Target, a PqqD family protein from a Marinimicrobia bacterium: MVDLRTVIPRPLVSHEIGKDGRVILLKPKFNSSFFKKYIMSRMKRPFYRIYLDEIGSAVWMKIDGKKCAATIADELYEEFKEKVEPRYERLWIFLVSMKRGKLVEF

Starting design, an 82-residue minibinder: DDFEEDEFDLGFPKNEEDEYYLYDKLSGLFKEQLIRNIRELIRDFLYIREKLLKEGLMSKKEMKKTAKKFVKALEEVIKENQ

In silico complex, binder last:
């Protein structure tokens, strides 16, 4: 069992806020400095756009490289109550998924 | 514009079964789009390289150097997405 007090996620990508208030993550299609400098500036669509749901958007806005995951989960509970329970298990699954997608690091 | 092949939804999961689904979704969709984008980048790089060399806008030494960097960058992208 992972101790969420030791997990401090930080963002690896930028984001936009959509018309409905949802967070849209902007993952570069390439991470290499060569591709960023010489190729991506010419691309019509240089980013994957990842649309988060309401709860996922709230999680993203709490990821700042300073708050641990346990605190994020408790803050999420204050906002959403029973809708996010079991908050620690569900947040952990979400963070792991985002790490696998190279959207966050921890 | 026409198709949203580079747009994806990611939601706060209900349980561990959603983790398996999210993992497959992110891995598969990004991989397929990455392969298509690499193909287009190679084509565009070769076209621009040939044009610049023909027009004398870059030296052959510079073109060799940028080609080596391009290949290295492709290798990093492939490794990064395994």
């Amino acid at each position: 069992m992972v101790d969420l007090r030791t997990v401090i996620p930080r963002p690896l990508v930028s984001h936009e806020i959509g018309k409905d208030g949802r967070v849209i993550l902007l993952k570069p299609k390439f991470n290499s400095s060569f591709f960023k400098k010489y190729i991506m500036s010419r691309m019509k669509r240089p980013f994957y756009r990842i649309y988060l749901d309401e709860i996922g958007s709230a999680v993203w806005m709490k990821i700042d490289g300073k708050k641990c995951a346990a605190t994020i989960a408790d803050e999420l509970y204050e906002e959403f109550k029973e809708k996010v329970e079991p908050r620690y298990e569900r947040l952990w699954i979400f963070l792991v998924s985002m790490k696998r997608g190279k959207l966050v690091e921890f | 514009d026409d198709f949203e092949e580079d747009e994806f939804d990611l939601g706060f999961p209900k349980n561990e079964e959603d983790e398996y689904y999210l993992y497959d979704k992110l891995s598969g969709l990004f991989k397929e789009q990455l392969i298509r984008n690499i193909r287009e980048l190679i084509r565009d790089f070769l076209y621009i390289r040939e044009k610049l060399l023909k027009e004398g806008l870059m030296s052959k030494k510079e073109m060799k150097k940028t080609a080596k960097k391009f290949v290295k960058a492709l290798e990093e992208v492939i490794k990064e997405n395994q």

At the site, a short binder strand pairs with the target's backbone at Arg49 and Tyr51. Binder Asp6 meets target Lys29 and Arg45 at one end, and binder Phe12 enters a largely hydrophobic pocket at the other. The binder's first helix runs from target Ser97 and Arg100 past Tyr48 to Phe35, and its second lies against target Phe34 and Phe35. All structures and outcomes here are computed predictions, not experimental results. Every mutation is in the binder, and each mutant is built on the current lead, the best design so far.

The p.Asp9Phe, p.Asn15Glu mutant's predicted affinity rises above that of the starting design. Binder position 9 trades a salt bridge with target Arg22 for packing against Tyr51 and Asp53. In the following loop, Glu15 rests on target Pro86, where asparagine only grazed Ile93. Aromatic cover beside the paired strands may be worth more than the salt bridge, though either mutation could be responsible. Both carry forward.

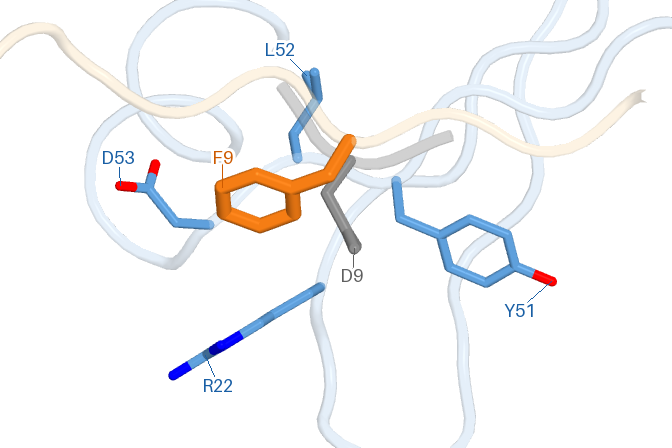
Binder p.Asp9Phe, with the old side chain gray, the new one orange, and target Arg22, Tyr51, Leu52 and Asp53 blue. Dashes in these pictures mark polar contacts in a single prediction; the text follows the consensus of the predictions, so the two can differ.

For p.Leu22Tyr with p.Tyr23Pro, computed affinity rises relative to the current lead. Binder Leu22 only brushes target Ile93 and Ser97, whereas the larger tyrosine lies against both and reaches Phe94. Next to it in the first helix, Pro23 gives up a hydrogen bond to target Arg100 but stays against that residue and adds Val96. Fuller coverage of this target helix is a plausible cause, and the pair is kept.

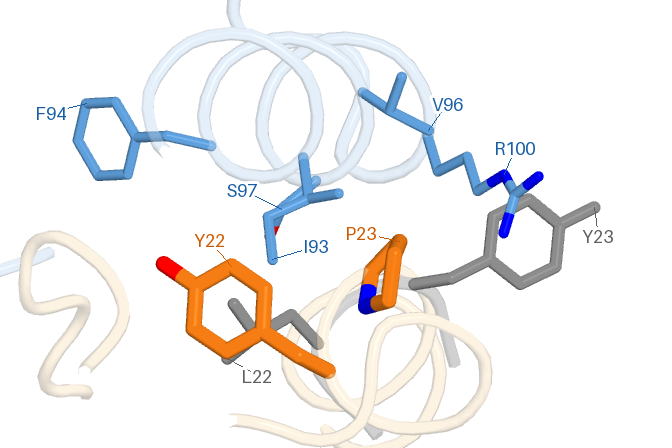
Binder p.Leu22Tyr and p.Tyr23Pro with target Ile93, Phe94, Val96, Ser97 and Arg100.

The p.Val77Trp mutant is predicted to bind the target worse. In the binder's second helix, valine touches target Phe30 and Phe35, while tryptophan retains only Phe30. Binder Tyr22 also loses target Phe94. The indole may be too bulky to settle among these rings, and valine stays.

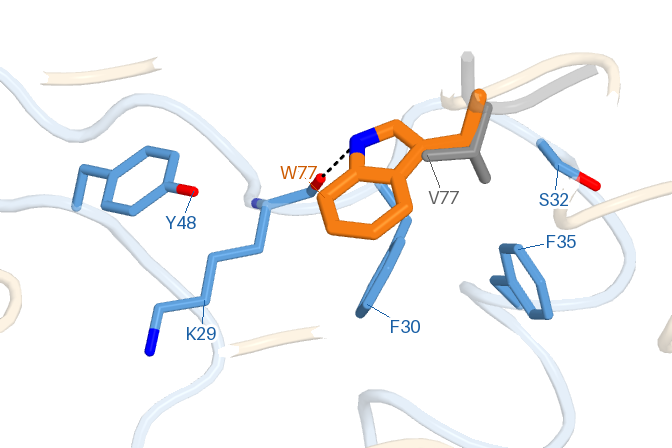
Binder p.Val77Trp with target Phe30, Ser32 and Phe35.

With p.Asp1Glu and p.Glu7Met, the modelled grip on the target loosens sharply, and no reliable bound arrangement emerges. In the current lead, Asp1 has no lasting target contact, while Glu7 forms a salt bridge with target Arg45 and touches Tyr51. Losing that charge is a possible cause, but the mutations are not separated. Both are dropped.

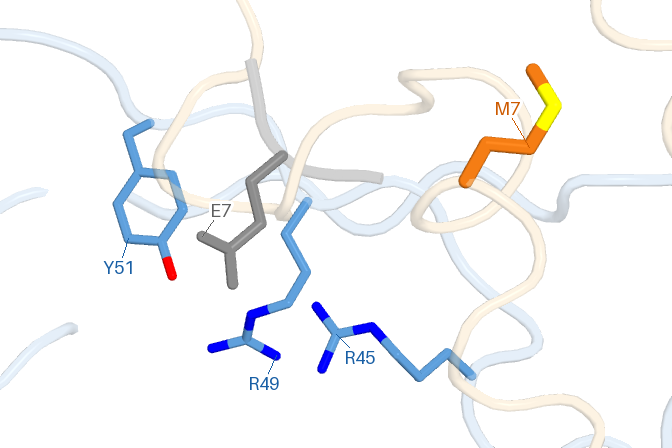
Binder p.Glu7Met, laid onto the earlier design's pose, with target Arg45, Arg49 and Tyr51.

Mutant p.Phe30Leu: predicted binding improves over the current lead. This residue in the binder's first helix keeps target Lys27 and Tyr48 while releasing Ile50 and Gly101. A smaller hydrophobic side chain may fit more easily, although the contacts alone do not explain the gain. Leucine is adopted.

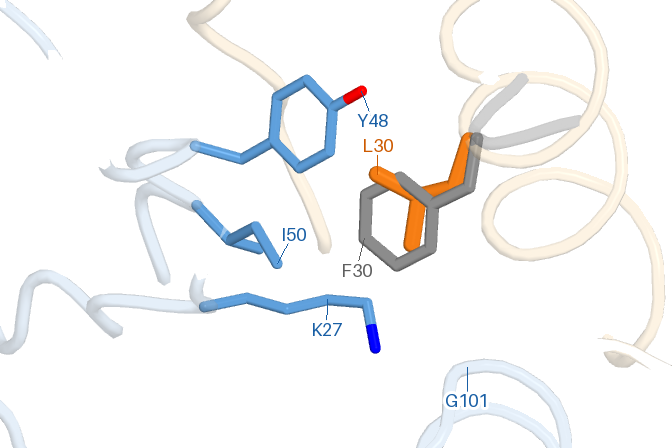
Binder p.Phe30Leu with target Lys27, Tyr48, Ile50 and Gly101.

The expected affinity of the p.Tyr22Ala, p.Leu26Glu mutant sinks far below the current lead's. Alanine loses the tyrosine's contacts with target Ile93, Phe94 and Ser97. Binder position 26 leaves target Ile50 and, as glutamate, hardly reaches Arg100. Stripping nonpolar surface from this helix face probably accounts for the loss, and neither mutation is kept.

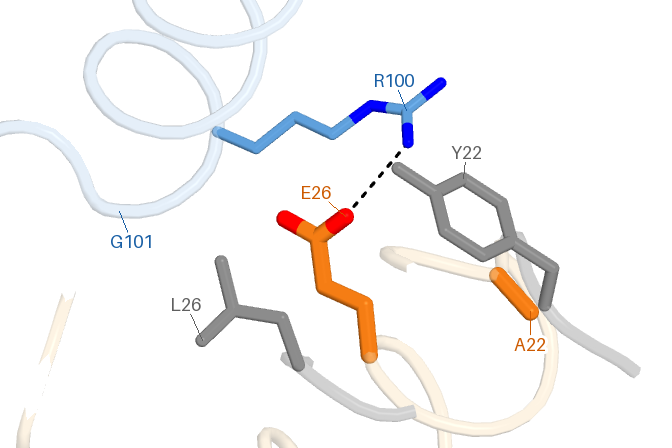
Binder p.Tyr22Ala and p.Leu26Glu with target Arg100 and Gly101, the old binder laid onto the new pose.

For p.Glu7Arg with p.Phe8His, predicted affinity falls. The binder strand still touches target Tyr48 and Tyr51 and keeps position 8's backbone hydrogen bonds, so the contacts explain little. Arginine may be unwelcome near target Arg45 and Arg49, or histidine may be a poorer partner for target Tyr48. The current lead stands.

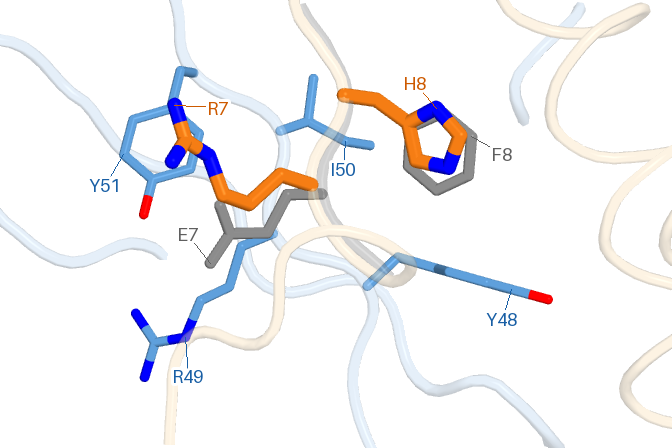
Binder p.Glu7Arg and p.Phe8His with target Tyr48, Arg49, Ile50 and Tyr51.

The p.Glu15Arg mutant is computed to bind far worse. Arginine keeps the loop's contact with target Pro86 and even adds hydrogen bonds to the backbone of target Glu82 and Glu85. However, it also brings a positive charge close to target Arg90, and that repulsion seems to outweigh the new bonds. Glutamate remains.

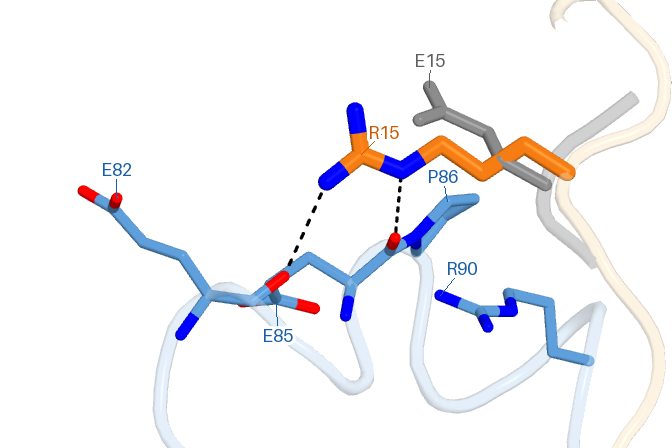
Binder p.Glu15Arg with target Glu82, Glu85, Pro86 and Arg90.

The predicted grip of the p.Glu19Lys, p.Thr66Ile mutant tightens. Binder Glu19, in a loop, only skims target Ile93, while lysine forms a salt bridge with target Glu89. Position 66 in the second helix has no persistent target contact in either form. Charge matching is the visible explanation, but isoleucine could also help the binder's own fold. Both enter the current lead.

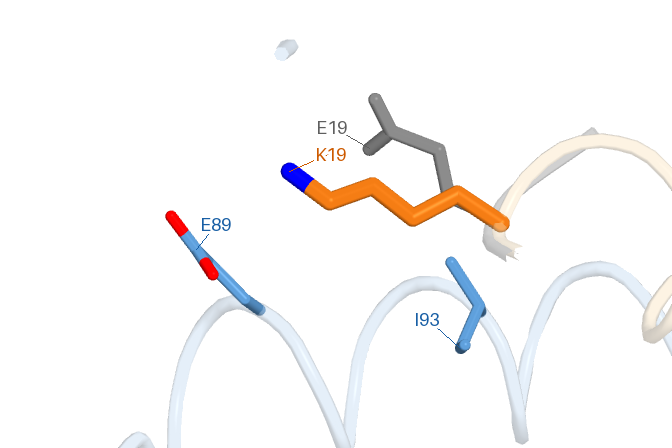
Binder p.Glu19Lys with target Glu89 and Ile93.

Mutant p.Asp6Ile with p.Val77Lys: modelled binding deteriorates greatly, and the binder cannot be placed with confidence. In the current lead, Asp6 forms salt bridges with target Lys29 and Arg45, and Val77 sits against target Phe30, Ser32 and Phe35. Removing an acid from a basic patch and putting a charge beside aromatic rings could each be costly. The pair is discarded.

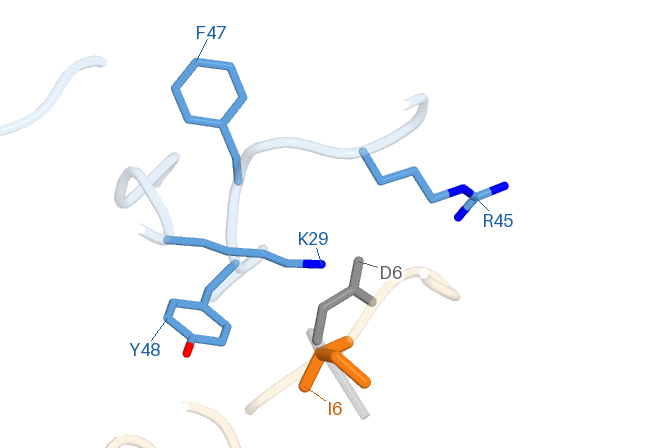
Binder p.Asp6Ile with target Lys29, Arg45, Phe47 and Tyr48.

The p.Tyr22Leu mutant's computed affinity sinks far below the current lead's. Restoring the original leucine replaces packing on target Ile93, Phe94 and Ser97 with glancing contact at Ile93 and Ser97. This single reversal shows that binder Tyr22 matters in its own right, presumably because its ring spans a surface that leucine cannot. Tyrosine is retained.

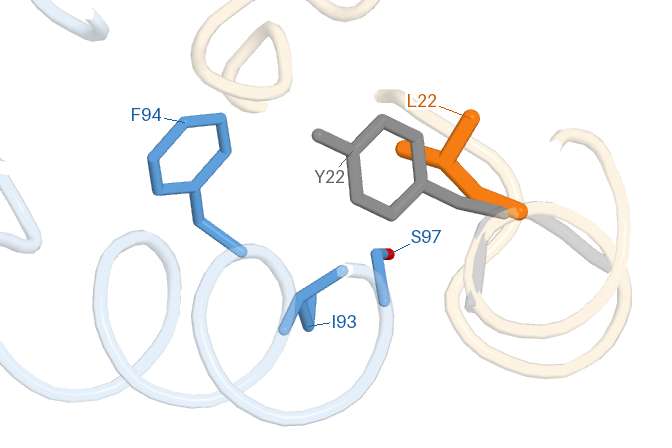
Binder p.Tyr22Leu with target Ile93, Phe94 and Ser97.

For p.Asp6Ile with p.Pro23Tyr, expected affinity falls relative to the current lead. Binder Ile6 disengages, giving up the salt bridges to target Lys29 and Arg45 and the backbone hydrogen bond to Arg49. Binder Tyr23 keeps target Val96 and Arg100 and adds Ile93. The visible damage lies mainly around position 6, though the tyrosine's share is unknown. Neither carries forward.

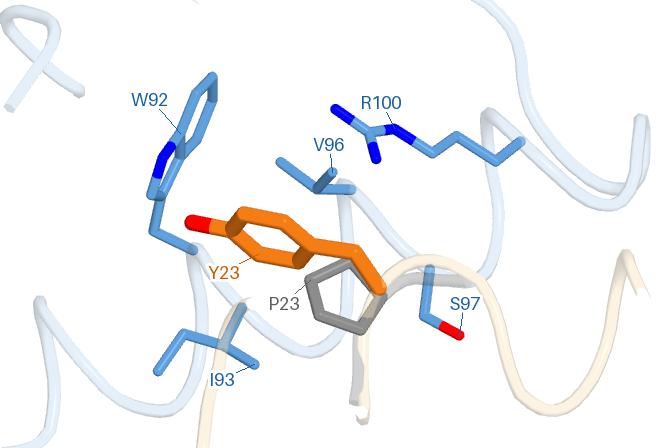
Binder p.Pro23Tyr with target Ile93, Val96 and Arg100.

The p.Phe8Asn, p.Ala73Leu mutant is predicted to bind much worse. Binder Asn8 preserves strand pairing and contact with target Ile50 but loses Tyr48. In the second helix, Leu73 touches target Phe34 and Phe35, as alanine does. Backbone pairing may need the support of aromatic packing, or leucine may crowd its neighbours. Both are set aside.

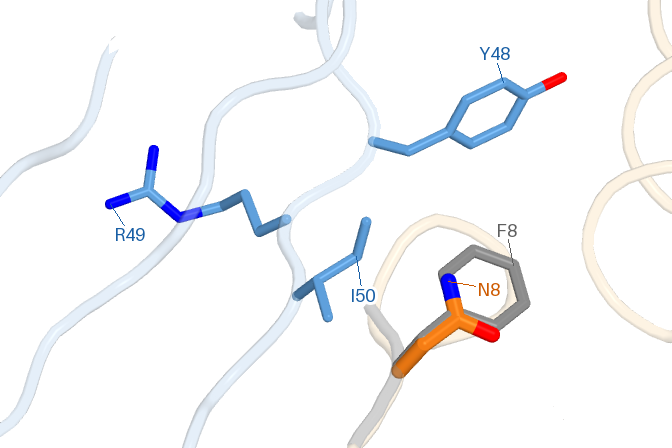
Binder p.Phe8Asn with target Tyr48, Arg49 and Ile50.

With p.Phe3Asp and p.Ala73Tyr, the computed grip loosens. Binder position 3 turns its packing against target Arg45 into a salt bridge, but binder Glu7 loses its own bridge to that residue. Tyr73 leaves target Phe34 and Phe35 and only grazes Lys29, suggesting that a large ring fits poorly where alanine sits. The current lead is unchanged.

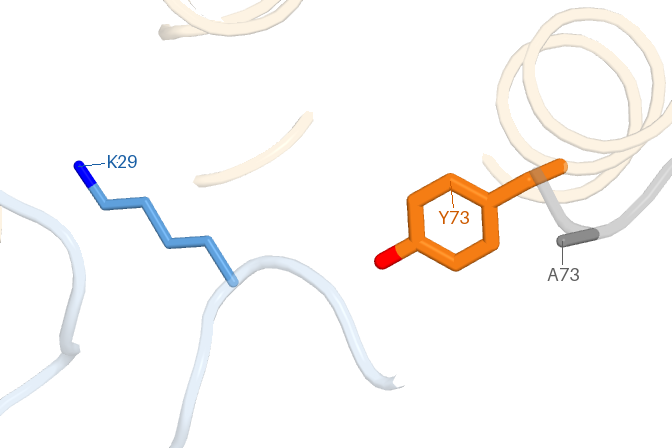
Binder p.Ala73Tyr with target Lys29, the old binder laid onto the new pose.

Mutant p.Phe12Asn with p.Leu74Arg: predicted binding deteriorates severely, leaving no trustworthy model of the complex. In the current lead, Phe12 nestles among target Ile55, Val59, Leu76, Val84, Arg90, Leu91 and Phe94, and Leu74 rests on target Phe35. Both mutations put polar groups in largely oily surroundings, where shedding water is expensive, so either could be responsible. Neither is kept.

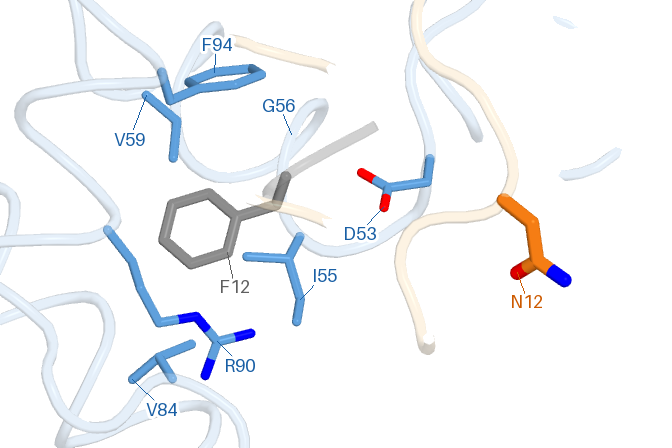
Binder p.Phe12Asn, laid onto the earlier design's pose, with target Ile55, Val59, Val84, Arg90 and Phe94.

The p.Gly11Met mutant's modelled affinity drops far below the current lead's. Glycine, just past the binder strand, lightly touches target Asp53 and Phe94. Methionine keeps only a faint contact with Phe94, the binder shifts, and its Lys19 loses the salt bridge to target Glu89. The loop probably needs glycine's small size or backbone freedom, and glycine stays.

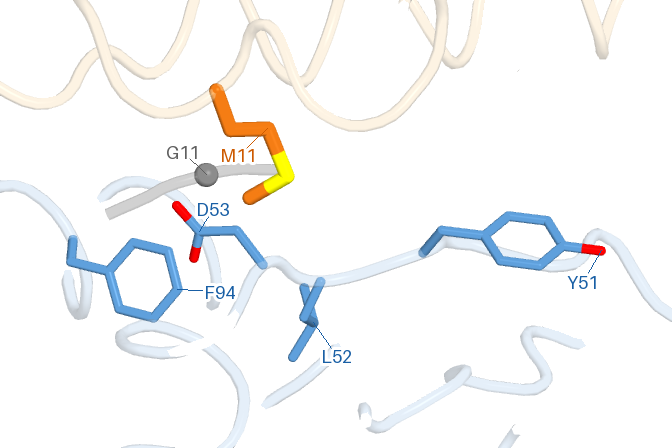
Binder p.Gly11Met with target Tyr51, Leu52, Asp53 and Phe94.

For p.Asn37Asp, predicted affinity rises relative to the current lead. Both side chains extend from the binder's first helix to touch target Phe30 and hydrogen bond with Tyr48, so the contacts do not explain the difference. A carboxylate may accept a stronger hydrogen bond or benefit from nearby target Lys29. Aspartate is carried forward.

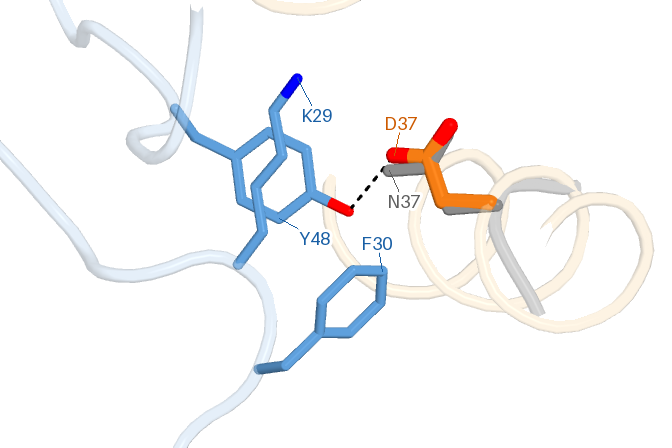
Binder p.Asn37Asp with target Lys29, Phe30 and Tyr48.

The mutant carrying p.Asp6Ile alone is expected to bind worse. Isoleucine keeps none of the aspartate's contacts with target Lys29, Arg45, Tyr48 and Arg49. Binder Glu5 takes over a salt bridge to Arg45 as Glu7 loses one, apparently without making up the deficit. This isolates a cost at position 6, consistent with both earlier mutants containing this mutation. Aspartate remains.

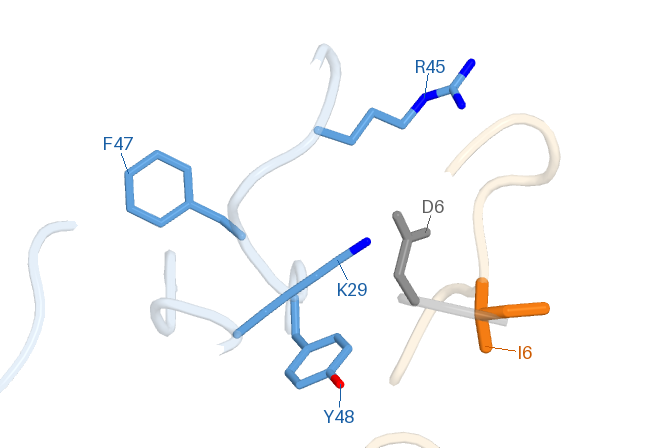
Binder p.Asp6Ile with target Lys29, Arg45, Phe47 and Tyr48.

The best design overall carries p.Asp9Phe, p.Asn15Glu, p.Glu19Lys, p.Leu22Tyr, p.Tyr23Pro, p.Phe30Leu, p.Asn37Asp and p.Thr66Ile. It is predicted to bind far better than the starting design, and its interface is modelled with confidence.

Final sequence: DDFEEDEFFLGFPKEEEDKYYYPDKLSGLLKEQLIRDIRELIRDFLYIREKLLKEGLMSKKEMKKIAKKFVKALEEVIKENQ

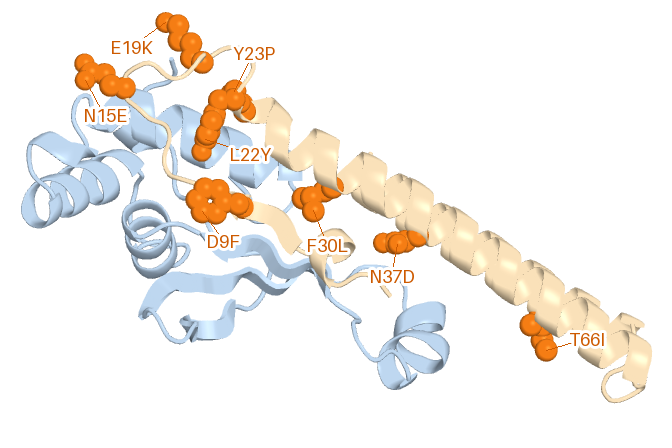
The whole final complex, with the target pale blue, the binder pale orange, and side chains that differ from the start as orange spheres.

The predictions favor a binder strand paired with target Arg49 and Tyr51 and supported by hydrophobic side chains: binder Phe8 on target Tyr48, Phe9 on Tyr51, and Leu10 on Leu52 and Phe94. Beyond it, they favor glycine at binder position 11, phenylalanine at 12 in the pocket, and tyrosine at 22 across target Ile93, Phe94 and Ser97. Leucine is preferred to phenylalanine at binder position 30. Single mutations support the choices at 11, 22 and 30, while the others rest on paired mutations or contacts alone.

The favored charges follow the local surface. Binder Asp6 and Glu7 face the basic patch around target Arg45, Glu15 sits near target Arg90, and Asp37 hydrogen bonds with target Tyr48. Binder Lys19 is less certain, since it arrives with Ile66 and its salt bridge is absent from the final model. Against target Phe30, Phe34 and Phe35, the favored surface is nonpolar and modest in size, as in binder Ala73, Leu74 and Val77. The predictions argue against arginine at binder position 15, loss of the acid at 6, a smaller residue at 22 and bulk at 11 or 77, and more tentatively against bulk at 73 or polar replacements at 8, 12, 26 and 74.